The nanobody described here covers a surface of Maeo_0138, a protein from Methanococcus aeolicus, that runs from a helix bearing acidic side chains, across proline-containing loops, to a group of β-strands. CDR2 lies against the helix and the loop that follows it, CDR3 extends along the strands, and framework residues add contacts alongside.

Target sequence: MEKLSFEEGKFAVKFARINIECYLSGVHYVVDDLPPIFKKPRGVFTTLYTYPKRNLRGCIGIPEPVMPLIDALKEASISASVDDPRFPPVGRMELRDITIEISILTPPKLVEANSPADYLEKIKVGRDGLIIEYGTYRGLLLPQVPIEHNWDIGEYLANLCLKAGLPVDTWIKKKVNIYSFESQIFKELSPNGKIVEEK

Starting nanobody: EVQLVESGGGLVQAGGSLRLSCAASGFISRDYEMGWYRQAPGKQRVVVASIMRRGRLNYANSVKGRFTISRDNAKNTVYLQMNSLKPEDTAVYYCARINPGGKSWSRSWGQGTQVTVSS

Computed backbone of the complex, before any changes:
């Protein structure tokens, strides 16, 4: 129950494409036979890439499990297509030249720590996405971020603090909550084409 | 400094209405996704409604048709109009600024305002 099967991941990608198509065409899309895992709260990101060049075209997520997965996916897919401030809205015919990638987050788990040193032992760079919470601020980094930047664990935690709007050493000097999660990635290899899970 | 100040909560009878306000300072709210969340005692904080940078709206299923989120850009203020209130709507309501950033994300909260709906 923590991770989706390949068939569930394939459903998510296909749903996202149809949902975006319907939204851009001004119609509503309703799904009747929803796999049960989609009724449970989960975080999700939708990423759009140009095809065949694979340039980023939009990426919006609802990373916290604050609504059922299906509702989060519906919203994130639309937002990635029309509400990413870095890009103009996707045109209706443009979707033919776009591939869709869906990242589905496992439920966050509190990293139990008696001291800052416990984080260094328990968090694995490349596996773990992280959420920090302190006071009214929260920040999140996906698992691939420290890999893309070649960060060690200390740099990862410092940048997590910075993302939340906190001093970089907050995870050392203050009692914070840090949550870990993993991400499953399902993507189209070509527009409306074969769907695979990225390892 | 980013500040979000909620107001307009209170005690109301079932079937009644309240309007919550979120005054934003230290940033231009039009440039961000803004949202209303709520947290009932002992429960997880959940989304109620959100308004996107370009004006698109989103609502939790439990409040569709009863609640309306809106934004007054001149006043840098986000509103939640709550109609046909039910005891199940009792919670602390929080305004949030959402800063999506591709593979990263952050959120800032206000202090919250209590809404209590009596039967």
């Amino acid at each position: 129950m923590e991770k989706l099967s390949f068939e569930e991941g394939k459903f998510a990608v296909k749903f996202a494409r149809i949902n975006i198509e319907c939204y851009l065409s001004g119609v509503h899309y309703v799904v009747d036979d929803l796999p049960p895992i989609f009724k449970k709260p989960r975080g999700v990101f939708t990423t759009l890439y140009t095809y065949p060049k694979r340039n980023l075209r939009g990426c919006i997520g609802i990373p916290e499990p604050v609504m059922p997965l299906i509702d989060a996916l519906k919203e994130a897919s639309i937002s990635a297509s029309v509400d990413d401030p870095r890009f103009p809205p996707v045109g209706r015919m443009e979707l033919r030249d776009i591939t869709i990638e869906i990242s589905i987050l496992t439920p966050p788990k509190l990293v139990e720590a008696n001291s800052p040193a416990d984080y260094l032992e328990k968090i694995k760079v490349g596996r773990d996405g992280l959420i920090i919470e302190y006071g009214t601020y929260r920040g999140l980094l996906l698992p691939q971020v420290p890999i893309e930047h070649n960060w060690d664990i200390g740099e990862y935690l410092a940048n997590l603090c910075l993302k939340a709007g906190l001093p970089v050493d907050t995870w050392i000097k203050k009692k914070v909550n840090i949550y870990s999660f993993e991400s499953q990635i399902f993507k189209e290899l070509s527009p409306n084409g074969k769907i695979v899970e990225e390892k | 400094e980013v500040q979000l100040v909620e107001s307009g909560g209170g005690l109301v009878q079932a079937g009644g209405s309240l309007r919550l306000s979120c005054a934003a300072s230290g940033f231009i709210s039009r440039d961000y996704e803004m949202g209303w969340y709520r947290q009932a005692p002992g429960k997880q904080r959940v989304v109620v409604a959100s308004i996107m940078r370009r004006g698109r709206l989103n609502y939790a299923n439990s409040v569709k048709g009863r609640f309306t989120i809106s934004r007054d850009n001149a006043k840098n203020t986000v509103y939640l109009q709550m109609n046909s209130l039910k005891p199940e709507d009792t919670a602390v309501y929080y305004c949030a600024r959402i800063n999506p950033g591709g593979k990263s994300w952050s959120r800032s909260w206000g202090q919250g305002t209590q809404v209590t709906v009596s039967s």

All structures and binding effects below are computational predictions, not measurements. Residues are numbered sequentially along each chain, not by an antibody scheme. Each design is made from, and compared with, the best design so far, called the template.

## Design 1: M52G

M52G removes a CDR2 side chain that rests against target D83. This binder is expected to bind less avidly than the template. G52 makes no lasting contact, and the nearby binder arginines rearrange, with R56 leaving target Y23 and S79. A side chain at position 52 probably helps position these neighbours.

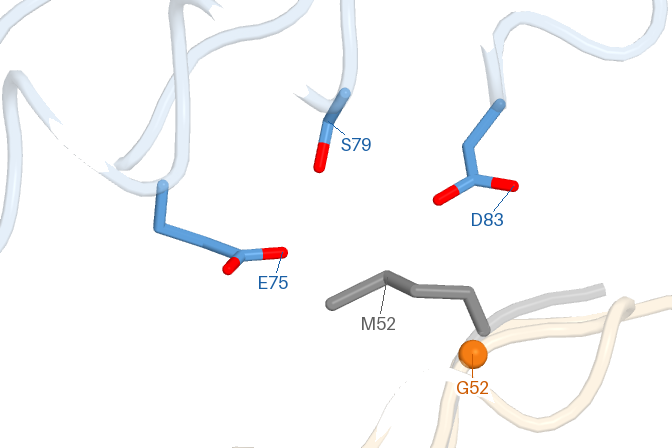
M52G beside target E75, S79 and D83, with the old side chain in gray, the new in orange and target residues in blue. The close-ups each come from a single predicted structure, whose polar contacts are dashed; the text follows the consensus of the predictions, so the two can differ.

## Design 2: N58R, S104D

N58R changes a CDR2 residue touching target E75, and S104D a CDR3 residue hydrogen-bonded to target K163. The pair is predicted to lower affinity. Each new side chain forms a salt bridge with its partner, but binder K103 loses its backbone bond to target L142. The contacts do not clearly explain the result.

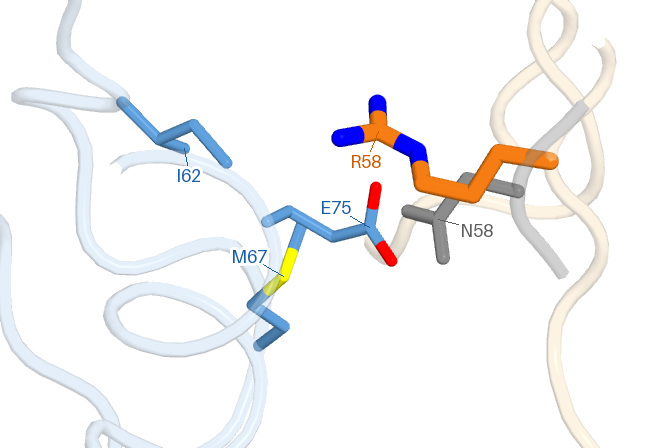
N58R with target I62, M67 and E75.

## Design 3: N58Y, K103G

N58Y places a ring beside target E75, while K103G removes a CDR3 side chain that lies along target L142 and Q144 and pairs with E148. In predicted binding, the advantage goes to the template. Y58 additionally reaches target M67, but G103 keeps only the backbone bond to L142. Emptying the lysine's site plausibly costs more than the ring adds.

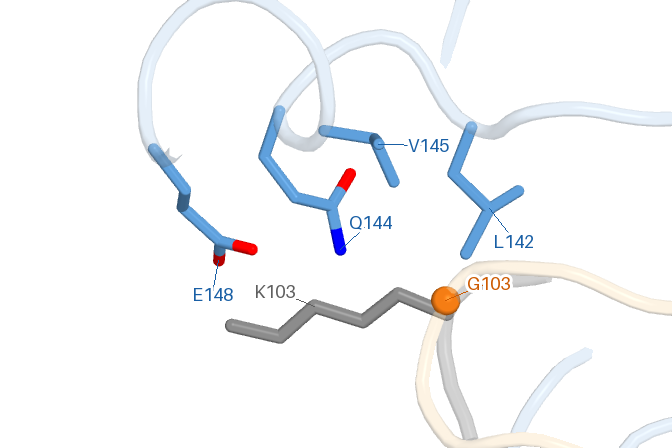
K103G with target L142, Q144, V145 and E148.

## Design 4: M52K, W105N

M52K introduces a positive charge near target D83. W105N replaces a CDR3 tryptophan that covers target P63, E64 and L140 and bonds to the L140 backbone. Modelled binding deteriorates. K52 gains a salt bridge to target E75, but N105 only grazes target P63 and K163 and loses the backbone bond. A small polar residue probably suits this largely nonpolar patch poorly, although the mutations are not separated.

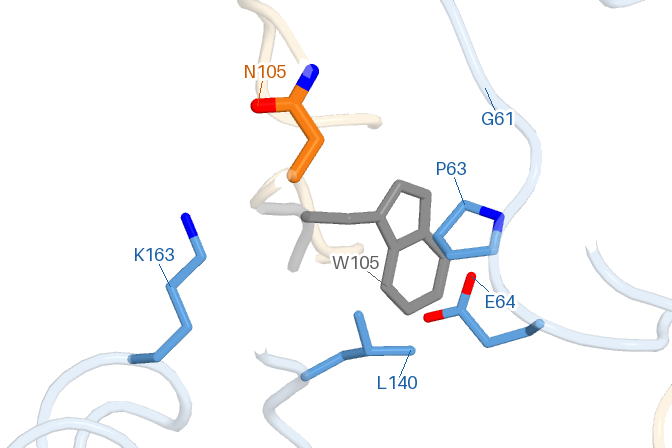
W105N with target P63, E64, L140 and K163.

## Design 5: R56L, R107Q

R56L replaces a CDR2 arginine that pairs with target E75 and D83, hydrogen-bonds to S79 and touches Y23 and I78. R107Q replaces a CDR3 arginine that pairs with target E64 but sits near the like charge of R138. The complex is expected to form less readily. L56 touches only E75, Q107 gains a hydrogen bond to R138, and contacts shift elsewhere. Losing the polar network on the helix is the likelier cause.

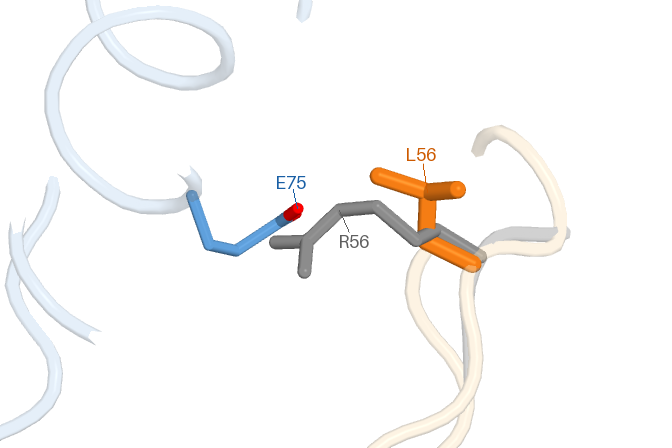
R56L beside target E75, with the old binder superimposed on the new pose.

## Design 6: W105L, R107V

W105L shrinks the side chain over target P63, E64 and L140, and R107V removes the salt bridge to E64. This binder is predicted to bind about as avidly as the template, which is retained. L105 still meets P63, and the backbone bonds to target L140 and R138 survive. This stretch appears to depend more on main-chain pairing than on large side chains.

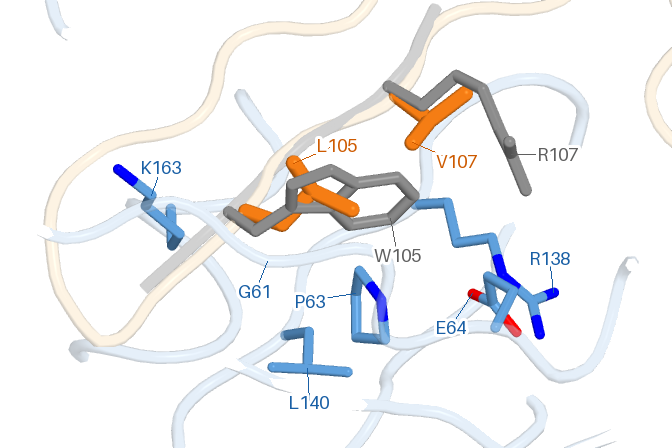
W105L and R107V with target P63, E64, R138 and L140.

## Design 7: M52K, P100N

M52K, beside target D83, is now combined with P100N, at a CDR3 position resting on target I60. The variant is predicted to be strongly affinity-enhancing and becomes the template. Both old contacts persist, while K52 pairs with target E75 and N100 hydrogen-bonds to the backbone of target G61. Charge complementarity and the added CDR3 anchor may both contribute. The result also points to W105N as the liability in design 4.

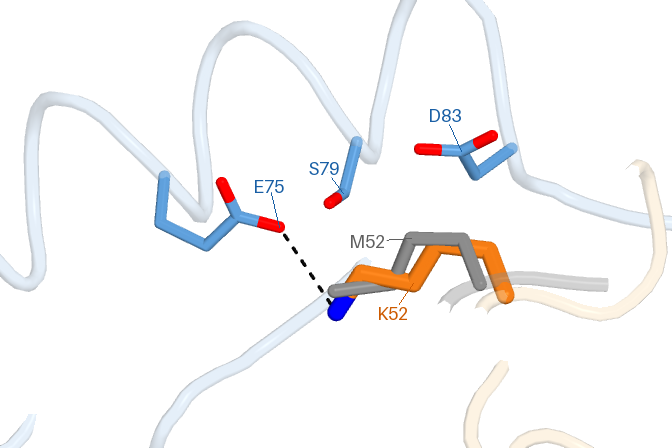
M52K with target E75, S79 and D83.

## Design 8: K103H

K103H replaces the lysine that lies along target L142 and Q144 and pairs with E148. The computed comparison is a tie, and the template stands. H103 keeps the L142 and Q144 contacts, reaches target C59 and hydrogen-bonds to E148, apparently compensating for the lost salt bridge.

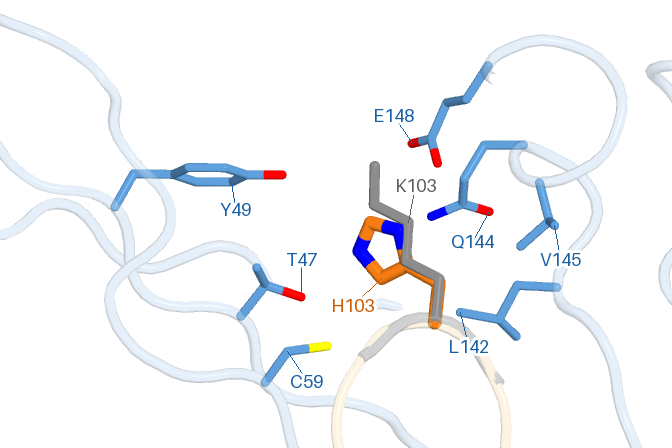
K103H with target C59, L142, Q144 and E148.

## Design 9: R56F

R56F substitutes an aromatic ring for the arginine engaging target Y23, E75, I78, S79 and D83. Predicted binding deteriorates sharply. F56 merely leans on D83, without salt bridges or a hydrogen bond. This single mutation suggests that bulk cannot replace arginine's charge and hydrogen-bond donors on the acidic helix.

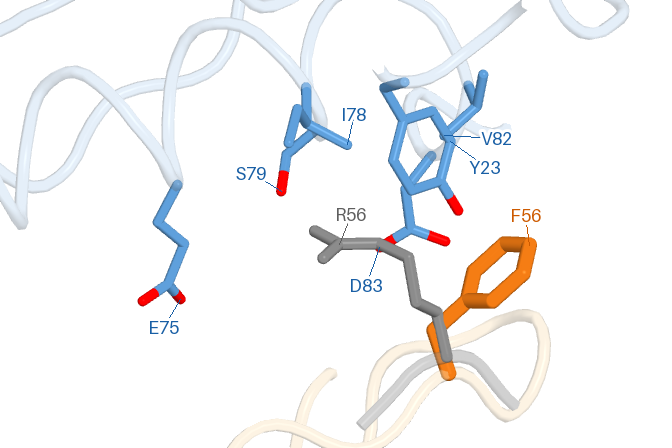
R56F with target Y23, E75, I78, S79 and D83.

## Design 10: G102P, K103H

G102P alters a CDR3 glycine whose backbone bonds to target C59, and K103H again replaces the partner of target E148. The complex is expected to form about as readily, and neither mutation is kept. P102 loses the backbone bond but meets target L56 and R86, while H103 stays against target L142 and Q144. The added contact may offset the lost polar interactions.

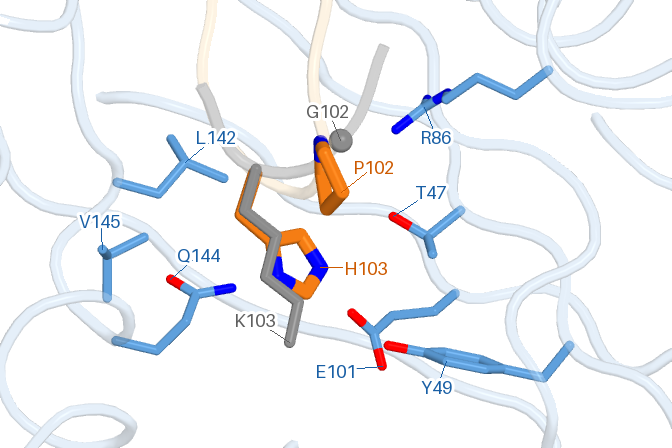
G102P and K103H with target Y49, R86, L142 and Q144.

## Design 11: G102Y

G102Y adds a large side chain where glycine offers only its backbone bond to target C59. This binder is predicted to bind more avidly and becomes the template. Y102 touches target L56 and E148 and hydrogen-bonds to Y49 and E148, while binder K103 now pairs with target E101. Tyrosine seems to fill unused space with a ring and a well-placed hydroxyl.

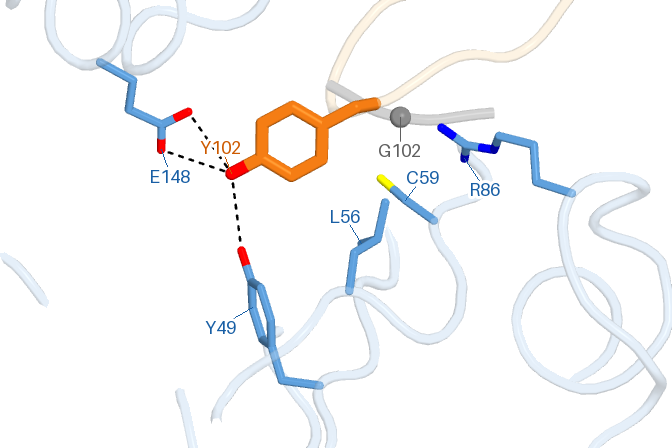
G102Y with target Y49, L56, C59 and E148.

## Design 12: Y102L

Y102L replaces that tyrosine, which touches target L56 and bonds to Y49 and E148. The variant is predicted to be slightly affinity-lowering. L102 sits against target L56 and C59 without hydrogen bonds, and binder K103 loses its salt bridge to target E101. The small penalty suggests that nonpolar contact supplies part of tyrosine's benefit.

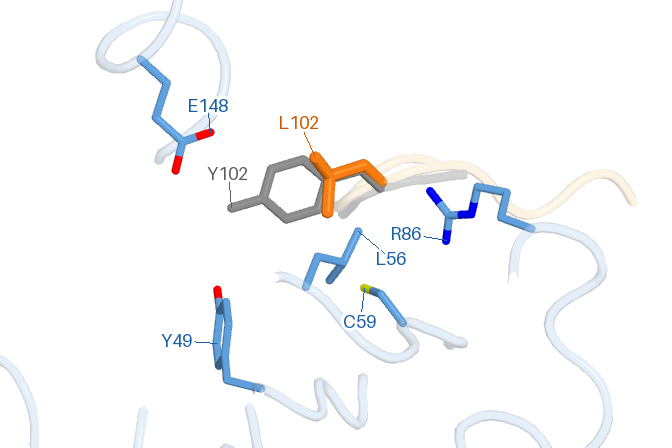
Y102L with target Y49, L56, C59 and E148.

## Design 13: R53V, R54K, K103H

In CDR2, R53V alters a contact with target P85, and R54K a hydrogen-bond donor to the target backbone at V82, D84 and F87. K103H replaces the lysine now bonded to target Y49 and E101. Predicted binding is level with the template, which stays. V53 still meets P85, K54 retains the D84 and F87 bonds, and H103 bonds to target E101, Q144 and E148. Each replacement appears to preserve much of its predecessor's role, although framework contacts with target V66 and M67 lapse.

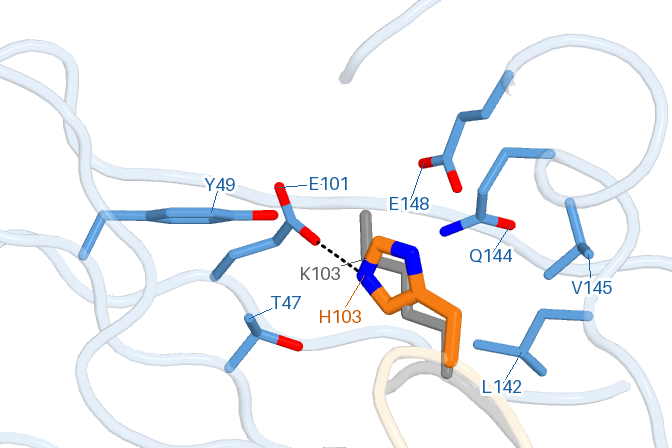
K103H with target Y49, E101, Q144 and E148.

## Design 14: K103H, S104T, R107V

K103H, beside target Y49 and E101, is joined by S104T at the contact with target K163, and by R107V between target E64 and R138. Modelled binding improves, and all three mutations enter the template. H103 hydrogen-bonds to target T47, E101 and Q144. T104 keeps the K163 bond and adds contact with target L141. V107 gives up the E64 salt bridge but avoids the like charge of R138. Because K103H and R107V previously appear in ties, threonine's extra methyl group is a plausible contributor, but no design isolates it.

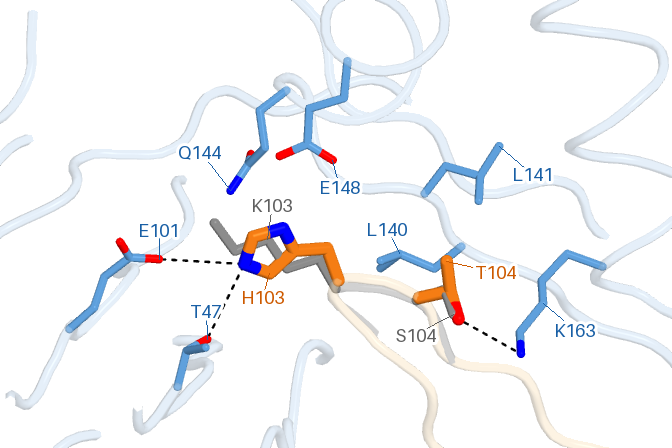
K103H and S104T with target T47, E101, L141, Q144 and K163.

## Design 15: W105I, S106Q

W105I replaces the ring over target P63, E64 and L140, and S106Q lengthens a side chain touching target K163. The complex is predicted to form less readily. I105 keeps its backbone bond and meets target F45, G61 and P63, but no longer covers E64 or L140. Q106 extends to target A164. Since leucine is tolerated in design 6, isoleucine's β-branched shape may matter more than its size.

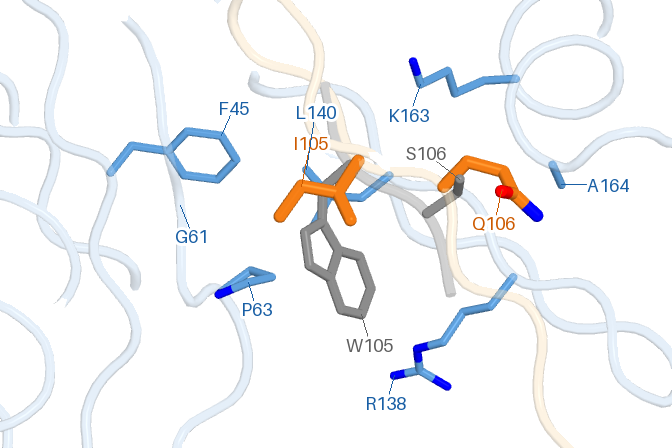
W105I and S106Q with target F45, P63, L140, K163 and A164.

## Design 16: S106Q

S106Q alone changes the serine against target K163. This binder is expected to bind about as avidly as the template, which is unchanged. Q106 again touches target K163 and A164, to no evident benefit. The decline in design 15 therefore probably stems from W105I.

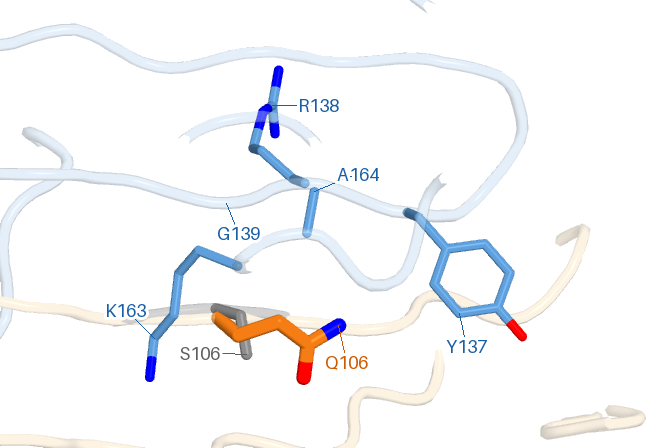
S106Q with target R138, K163 and A164.

## Design 17: N100S, T104E

N100S shortens the residue contacting target I60 and G61, and T104E puts a negative charge at the position touching target L141 and K163. The variant is predicted to preserve affinity and is not carried forward. S100 retains the I60 contact and the G61 backbone bond. E104 exchanges the L141 contact for a salt bridge to K163, apparently an even trade.

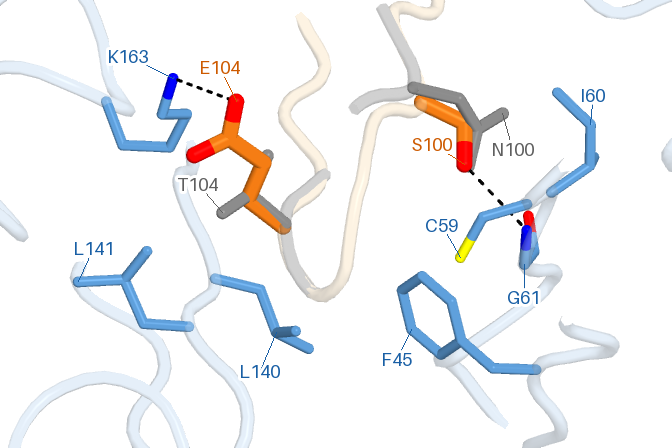
N100S and T104E with target I60, G61, L141 and K163.

## Design 18: K52N, R54H

K52N removes the lysine paired with target E75, and R54H the arginine that bonds to the target backbone at V82, D84 and F87 and touches P89. The predicted advantage goes to the template by a wide margin. Both new residues hydrogen-bond to target D83, leaving the lysine's salt bridge and the arginine's backbone bonds unreplaced. Lost reach and positive charge probably explain the decline, though each mutation's share is unknown.

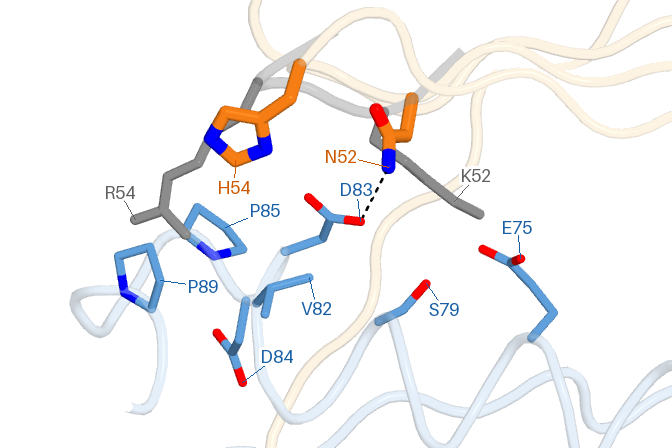
K52N and R54H with target E75, V82, D83, D84 and P89.

## Final design and target preferences

Design 14 is the best overall and is predicted to bind far better than the starting nanobody. It carries M52K, P100N, G102Y, K103H, S104T and R107V, and its interface is modelled with confidence.

Final sequence: EVQLVESGGGLVQAGGSLRLSCAASGFISRDYEMGWYRQAPGKQRVVVASIKRRGRLNYANSVKGRFTISRDNAKNTVYLQMNSLKPEDTAVYYCARINNGYHTWSVSWGQGTQVTVSS

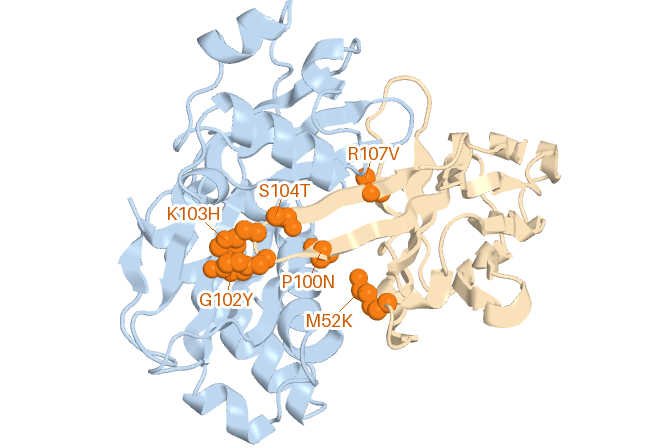
The final complex, with the target in pale blue, the binder in pale orange and side chains that differ from the start as orange spheres.

In CDR2, the predictions favor long, positively charged side chains: lysine at 52 and arginine at 56 against target E75 and D83, and arginine or lysine at 54 to reach the adjoining loop's backbone.

In CDR3, they favor a small hydrogen-bonding residue at 100, tyrosine at 102, and histidine or lysine in the polar site around 103. Threonine suits 104, where glutamate also appears tolerated. Tryptophan or leucine at 105 covers target P63, and 107 needs no charge. Binder positions 103, 105 and 107 are best kept paired with the backbone of target L142, L140 and R138.

The predictions disfavor nonpolar replacements at 56, glycine at 52, and shortening 52 and 54 together. On the evidence of combined mutations, they also disfavor glycine at 103 and asparagine or isoleucine at 105, and they do not reliably reward added salt bridges when existing backbone bonds are lost.